Interviewer: How does the starting nanobody sit on its target, a thymidine kinase from unclassified Bacillota? Both chains are numbered sequentially.

Target: MRSIFFISGVFDSGKTTRLIKIFNDLPMGEAEGFACVKIYNDQQDTVGYALRRLSTNEELMFIYDKRFYDDSFEGHFEYERFVFSKNALRYVSDVIDKALKEPIIKTVFLDEIGTLELNDLGFNDILRKMIRSDKNIYLCINDRHIDDISRKYGINQYHCI

Starting binder: QVQLQESGGGLVQAGGSLRLSCAASGSDLSLQPVTWYRQAPGKQREWVATMFVDYPDSYASSVEGRFTLSRDNAKNTVYLQMNSLKPEDTAVYYCNLVARGRAYWGQGTQVTVSS

Predicted structure:
Amino acid sequence: MRSIFFISGVFDSGKTTRLIKIFNDLPMGEAEGFACVKIYNDQQDTVGYALRRLSTNEELMFIYDKRFYDDSFEGHFEYERFVFSKNALRYVSDVIDKALKEPIIKTVFLDEIGTLELNDLGFNDILRKMIRSDKNIYLCINDRHIDDISRKYGINQYHCI
Amino acid sequence: QVQLQESGGGLVQAGGSLRLSCAASGSDLSLQPVTWYRQAPGKQREWVATMFVDYPDSYASSVEGRFTLSRDNAKNTVYLQMNSLKPEDTAVYYCNLVARGRAYWGQGTQVTVSS
Repeated sequence: MRSIFFISGVFDSGKTTRLIKIFNDLPMGEAEGFACVKIYNDQQDTVGYALRRLSTNEELMFIYDKRFYDDSFEGHFEYERFVFSKNALRYVSDVIDKALKEPIIKTVFLDEIGTLELNDLGFNDILRKMIRSDKNIYLCINDRHIDDISRKYGINQYHCI
Repeated sequence: QVQLQESGGGLVQAGGSLRLSCAASGSDLSLQPVTWYRQAPGKQREWVATMFVDYPDSYASSVEGRFTLSRDNAKNTVYLQMNSLKPEDTAVYYCNLVARGRAYWGQGTQVTVSS
């Protein structure tokens, strides 16, 4: 029986750091997923966030704060003060979809689950596939969204950590 | 400290070819996606192509079929082979990667395609 874990807390409470630590403690080659990590300019401003593929530590720019966005994404959408890369979302979906089909992959991780997914945006489609799989799942979720996310995706049994 | 250096730009007639290089120090390019952008005078920077590590390379529709990414891991260098060049390819070309909380850019290399 697979397990679903919510790594929960308020914004900037260290959820991403905990997600990365949990991934690194699992057996090599048995997990896949993505963290969202802050990207800074030389003035130490947060200009956006990159996706980090946990199995490889590759990073790809994912989100810009609009103040710093330079029209560099092919395919984008805006939500509040942020600009999101459609190419990065496709990359995540393709990597996770492949991982869900690999028998050696036991556990899948996804960071930054919240309002976008509640509105059928962001990671919504790949998250549905993850929930319907037989894999262990770790999701970073803000405390305020736990009830809404569990109801939307039909997650009746989960562990908050 | 990650540093990126583009080279290989120049003046070429339409229909010609150039190969751009992105050489790196302080980061292993075989382990990171490397992205090429370009910026023409008076225009916004635009995405050209991304070389992934374990995923198919991707190209802007305006260059697909004409531009090809490759790498030489011994030289820690990524290449952009640009064939069938057009005047609208005229721009400063930049390579970029993201690592360790930062985005890194080279200083750029000028490509000029004459008609």

Designer: Every structure and binding change here is a computer prediction, not an observation. The binder's CDR1 and CDR2 lie against the target's strand around Glu58, with CDR2 also reaching the helix bearing Tyr91 and Asp94. CDR3 meets target Ile39, Tyr40 and Asp42, while the framework touches the loop from Asp70 to Glu74. Each round alters the parent, the best design so far.

Interviewer: Does Gln32 to Lys, in CDR1, improve binding?

Designer: No, predicted binding is far worse. Gln32 hydrogen-bonds to the backbone of target Glu59. With lysine there is no reliable docking, so the cause is unclear.

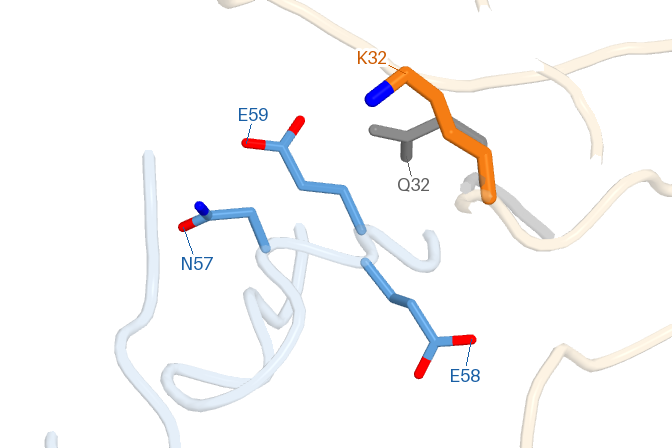
Gln32 to Lys near target Asn57, Glu58 and Glu59, with the old side chain gray, the new one orange and target residues blue. The close-ups each come from a single predicted structure, whose polar contacts are dashed; the description keeps to bonds found in a majority of the models.

Interviewer: Is the Gln32 to His variant going to bind worse?

Designer: Yes, worse in the model. Histidine loses the bond to target Glu59 and finds no lasting partner. Glutamine's flexible, neutral amide may fit here better than either replacement, and it stays.

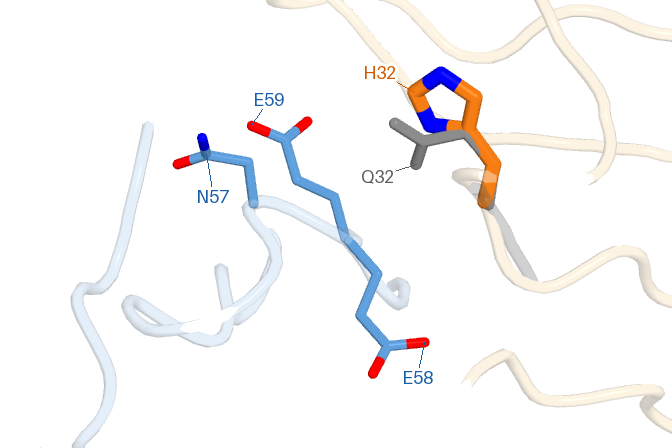
Gln32 to His near target Asn57, Glu58 and Glu59.

Interviewer: Would Asp54 to Arg, in CDR2, tighten or loosen the grip?

Designer: Tighten it, by prediction. Aspartate forms a salt bridge with target Arg53. Arginine gives that up but keeps the backbone hydrogen bond to Arg53, adds another to target Glu58 and rests against target Thr56. Those gains apparently outweigh the lost charge pair, and this becomes the parent.

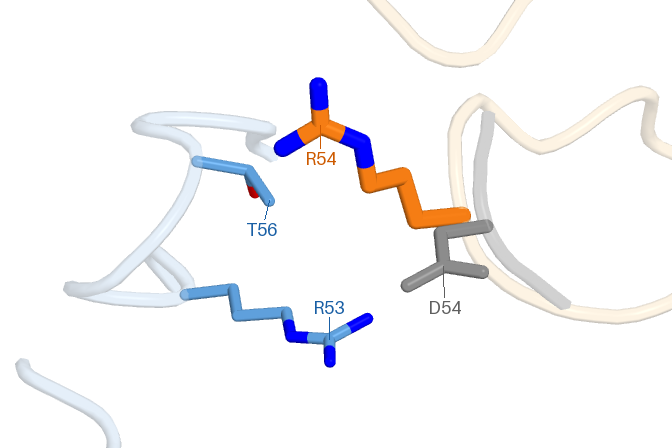
Asp54 to Arg beside target Arg53 and Thr56.

Interviewer: In what direction, if any, would Val98 to His, in CDR3, move binding?

Designer: Sharply downward, the model says. Valine nestles against target Ile39, Glu59 and Met61, and the histidine variant has no dependable pose. A polar ring probably suits this partly greasy spot poorly, so valine remains.

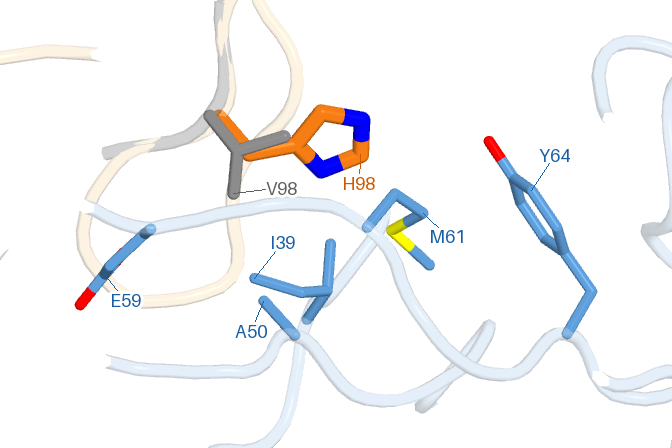
Val98 to His, laid onto the parent's pose, near target Ile39, Glu59 and Met61.

Interviewer: Does Tyr55 to Ala, in CDR2, make it bind better?

Designer: No, computed binding falls a long way. Tyrosine lies against target Tyr91 and Asp94 and hydrogen-bonds to the latter. Alanine has neither ring nor hydroxyl, which may explain why no convincing complex forms. Tyrosine stays.

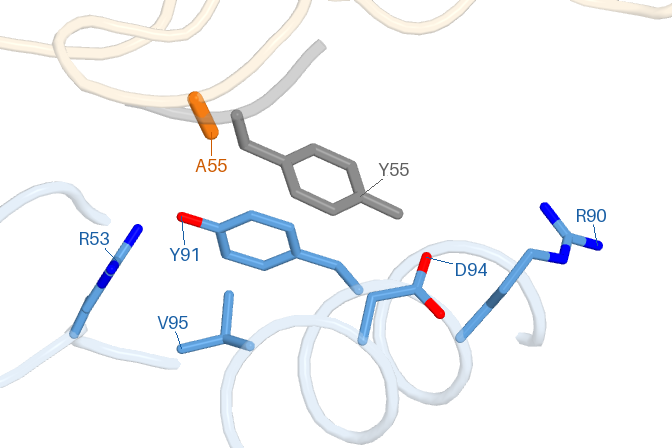
Tyr55 to Ala facing target Tyr91, Asp94 and Val95.

Interviewer: Will Tyr55 to Trp together with Val98 to Asp bind worse?

Designer: Yes, far worse is the prediction, with no trustworthy pose. Tryptophan lacks the hydroxyl for target Asp94, and aspartate would bring negative charge near target Glu59. Either could be responsible, and neither is kept.

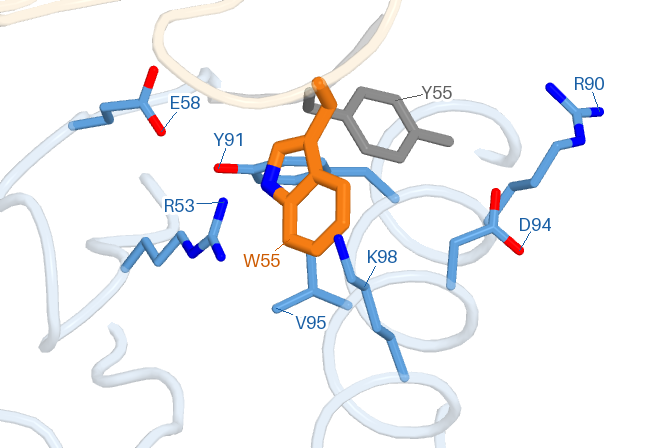
Tyr55 to Trp, laid onto the parent's pose, near target Tyr91, Asp94 and Val95.

Interviewer: Would Val53 to Leu, in CDR2, strengthen or weaken the hold?

Designer: Weaken it greatly, in the model. Both residues touch target Glu58 and bond to it through their backbone, though binder Val98 now loses contact with target Met61. Perhaps the longer side chain shifts the fit, but the contacts hardly explain so large a drop. The parent stands.

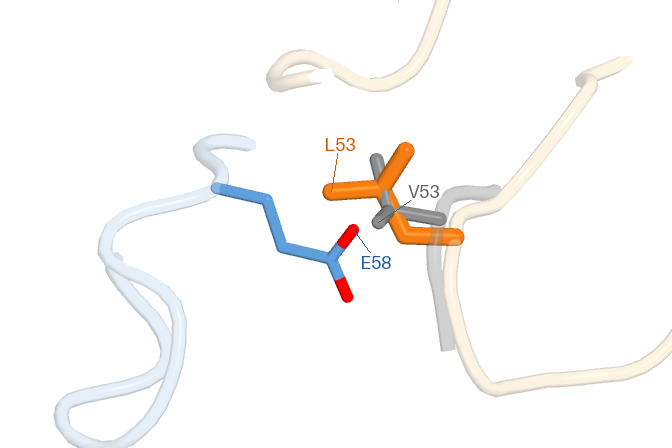
Val53 to Leu beside target Glu58.

Interviewer: Which way does binding go with Ala99 to Thr plus Ala103 to Ile, both in CDR3?

Designer: Upward, as computed. Position 99 only grazes target Glu59 either way. Ala103 just brushes target Ile39, whereas isoleucine settles against the target's Ile39, Met61 and Tyr64. Binder Gln32 also gains a hydrogen bond to the backbone of target Asn57. Covering that hydrophobic patch plausibly helps, though neither swap is tested alone. Both enter the parent.

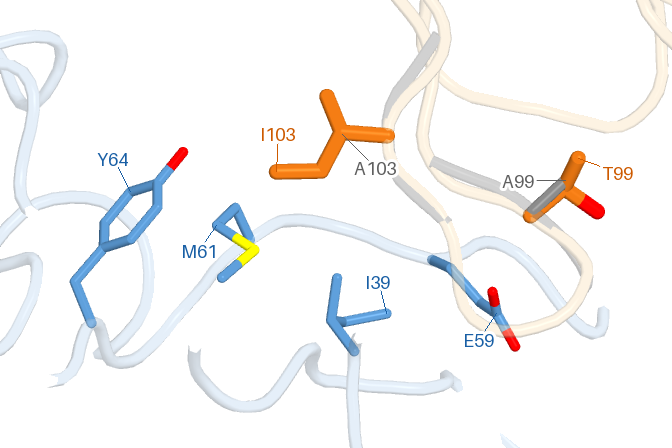
Ala103 to Ile and Ala99 to Thr with target Ile39, Glu59, Met61 and Tyr64.

Interviewer: Does Gly101 to Arg, in CDR3, improve binding?

Designer: No, predicted binding stays about the same. The backbone-to-backbone hydrogen bond with target Tyr40 survives. Arginine adds packing against that tyrosine but brings its positive charge close to target Arg52, so the effects may cancel. Glycine is retained.

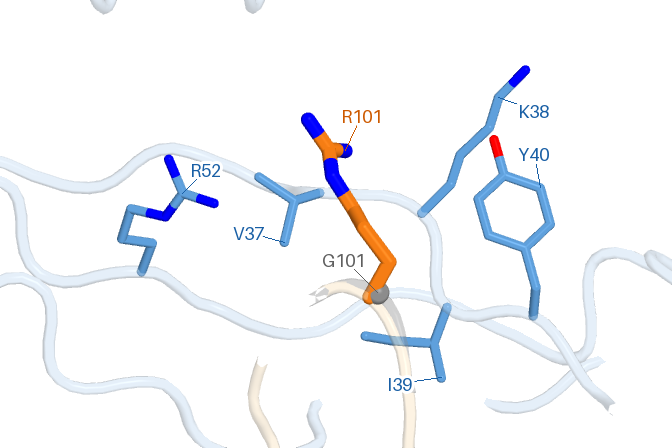
Gly101 to Arg near target Tyr40 and Arg52.

Interviewer: Is Thr99 to Arg with Arg102 to Leu, again in CDR3, going to bind worse?

Designer: Yes, it is expected to be much worse. Arg102 leans on target Tyr40 and forms a salt bridge with target Asp42, while leucine merely skims target Ile39 and Tyr40. Arg99 bonds to the backbone of target Asn57, and binder Arg100's backbone bonds to target Glu59, but binder Gln32 loses its bonds to both. The missing salt bridge is a suspect, though the swaps cannot be separated. Both are dropped.

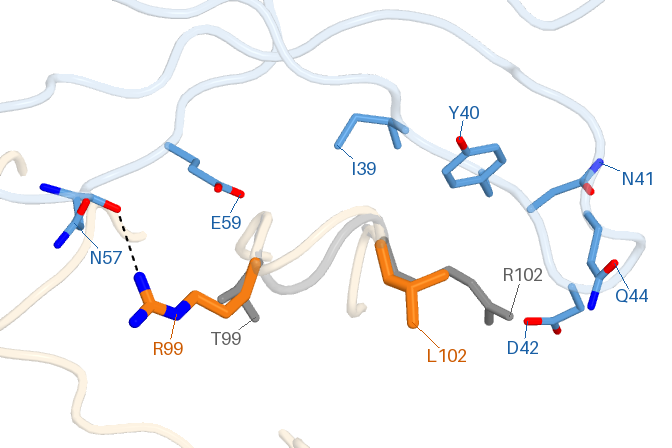
Arg102 to Leu and Thr99 to Arg with target Tyr40, Asp42, Asn57 and Glu59.

Interviewer: Would Arg100 to Tyr tighten or loosen the grip?

Designer: Neither, going by the prediction. Both side chains at this CDR3 position scarcely reach target Glu59, so their chemistry probably matters little. The parent is unchanged.

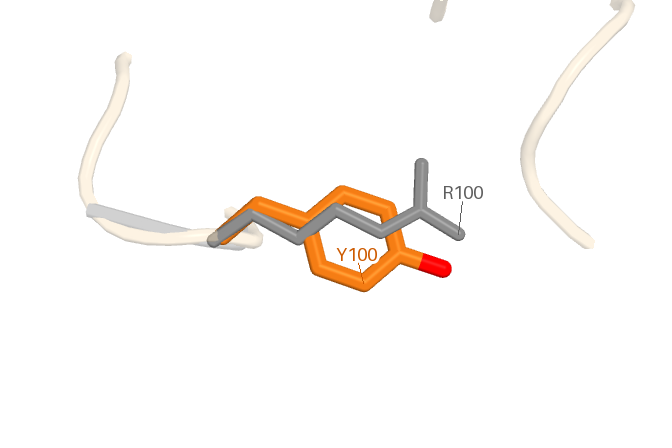
Arg100 to Tyr, with no target residue close enough to draw.

Interviewer: In what direction, if any, would Val98 to Ile move binding?

Designer: Modelled binding stays roughly put. In this parent, valine touches target Ile39 and Glu59, while isoleucine touches the target's Glu59, Leu60 and Met61. It looks like an even trade between similar branched hydrophobic residues, and valine is kept.

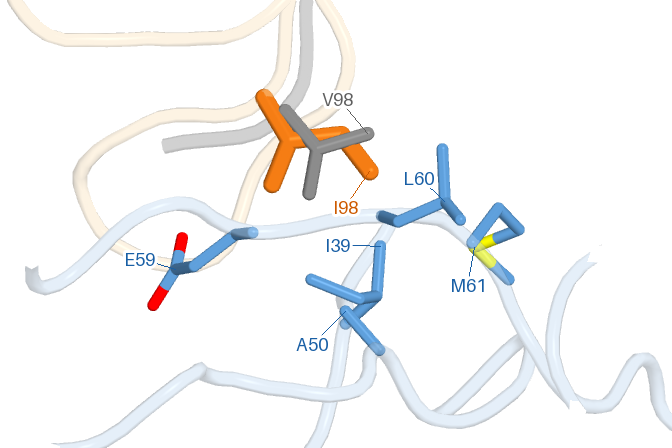
Val98 to Ile among target Ile39, Glu59, Leu60 and Met61.

Interviewer: Does Pro33 to Thr, in CDR1, make it bind better?

Designer: Yes, predicted binding goes up. Proline rests on target Glu58 and Glu59 but cannot donate a hydrogen bond, and threonine makes one to Glu58. That seems to outweigh binder Gln32 losing both its bonds to the target backbone and binder Arg54 sitting close to the like-charged target Arg53. This is the new parent.

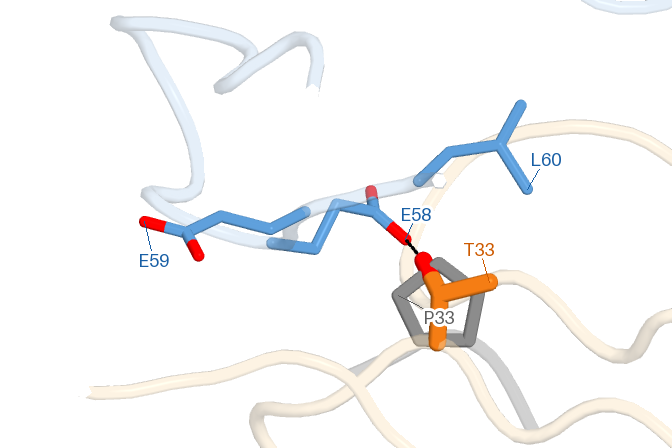
Pro33 to Thr beside target Glu58, Glu59 and Leu60.

Interviewer: Will Arg54 to His combined with Arg102 to Asn bind worse?

Designer: Yes, worse by the model's estimate. His54 keeps the backbone bonds to target Arg53 and Glu58 and the contact with target Thr56, while removing the like-charge pairing. Asn102 has no salt bridge to target Asp42 and only brushes target Ile39 and Tyr40. That points toward position 102 without isolating it. Both arginines stay.

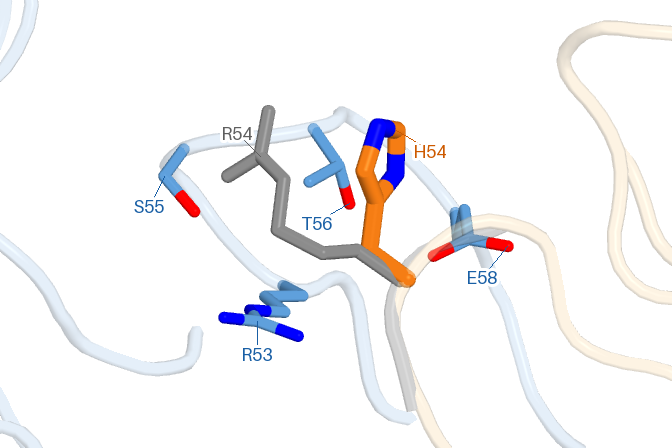
Arg54 to His near target Arg53, Thr56 and Glu58.

Interviewer: Would Thr33 to His firm up or loosen the hold?

Designer: Loosen it a great deal, as predicted. Histidine trades the hydrogen bond with target Glu58 for one with target Tyr91, and presses against both as well as target Leu60. Meanwhile binder Val53 and Arg54 lose their backbone bonds to target Glu58 and Arg53. The bulkier ring may push CDR2 out of place, so threonine remains.

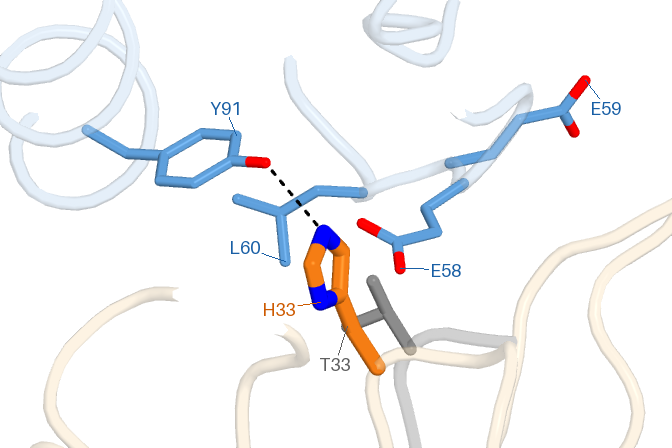
Thr33 to His among target Glu58, Leu60 and Tyr91.

Interviewer: Which design comes out best overall?

Designer: The one carrying Pro33 to Thr, Asp54 to Arg, Ala99 to Thr and Ala103 to Ile. It is predicted to bind far better than the start, with a confidently modelled interface.

Final binder: QVQLQESGGGLVQAGGSLRLSCAASGSDLSLQTVTWYRQAPGKQREWVATMFVRYPDSYASSVEGRFTLSRDNAKNTVYLQMNSLKPEDTAVYYCNLVTRGRIYWGQGTQVTVSS

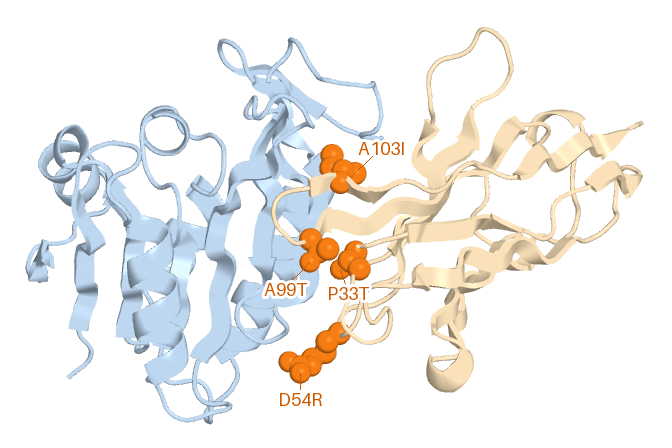
The final complex, with the target pale blue, the binder pale orange and the side chains that differ from the start as orange spheres.

Interviewer: What does this target want from a binder?

Designer: Around target Glu58, the predictions favor a small hydrogen-bonding residue at binder position 33, valine at 53 and arginine at 54, with the CDR2 backbone bonds intact. They favor tyrosine at 55 against target Tyr91 and Asp94, alongside binder Phe52 on target Leu60 and Tyr91.

In CDR3, they favor valine or isoleucine at 98 and, with less certainty because the swaps are paired, isoleucine at 103 for the target's hydrophobic patch and arginine at 102 for target Asp42. Positions 100 and 101 tolerate the swaps tried, with 101 keeping its backbone bond to target Tyr40. The framework's Tyr37, Gln44, Arg45 and Trp47 also meet the target but are never varied.

The predictions argue against lysine or histidine at 32, histidine at 33 or 98, leucine at 53 and alanine at 55, and against adding side-chain contacts at the expense of the CDR2 backbone bonds.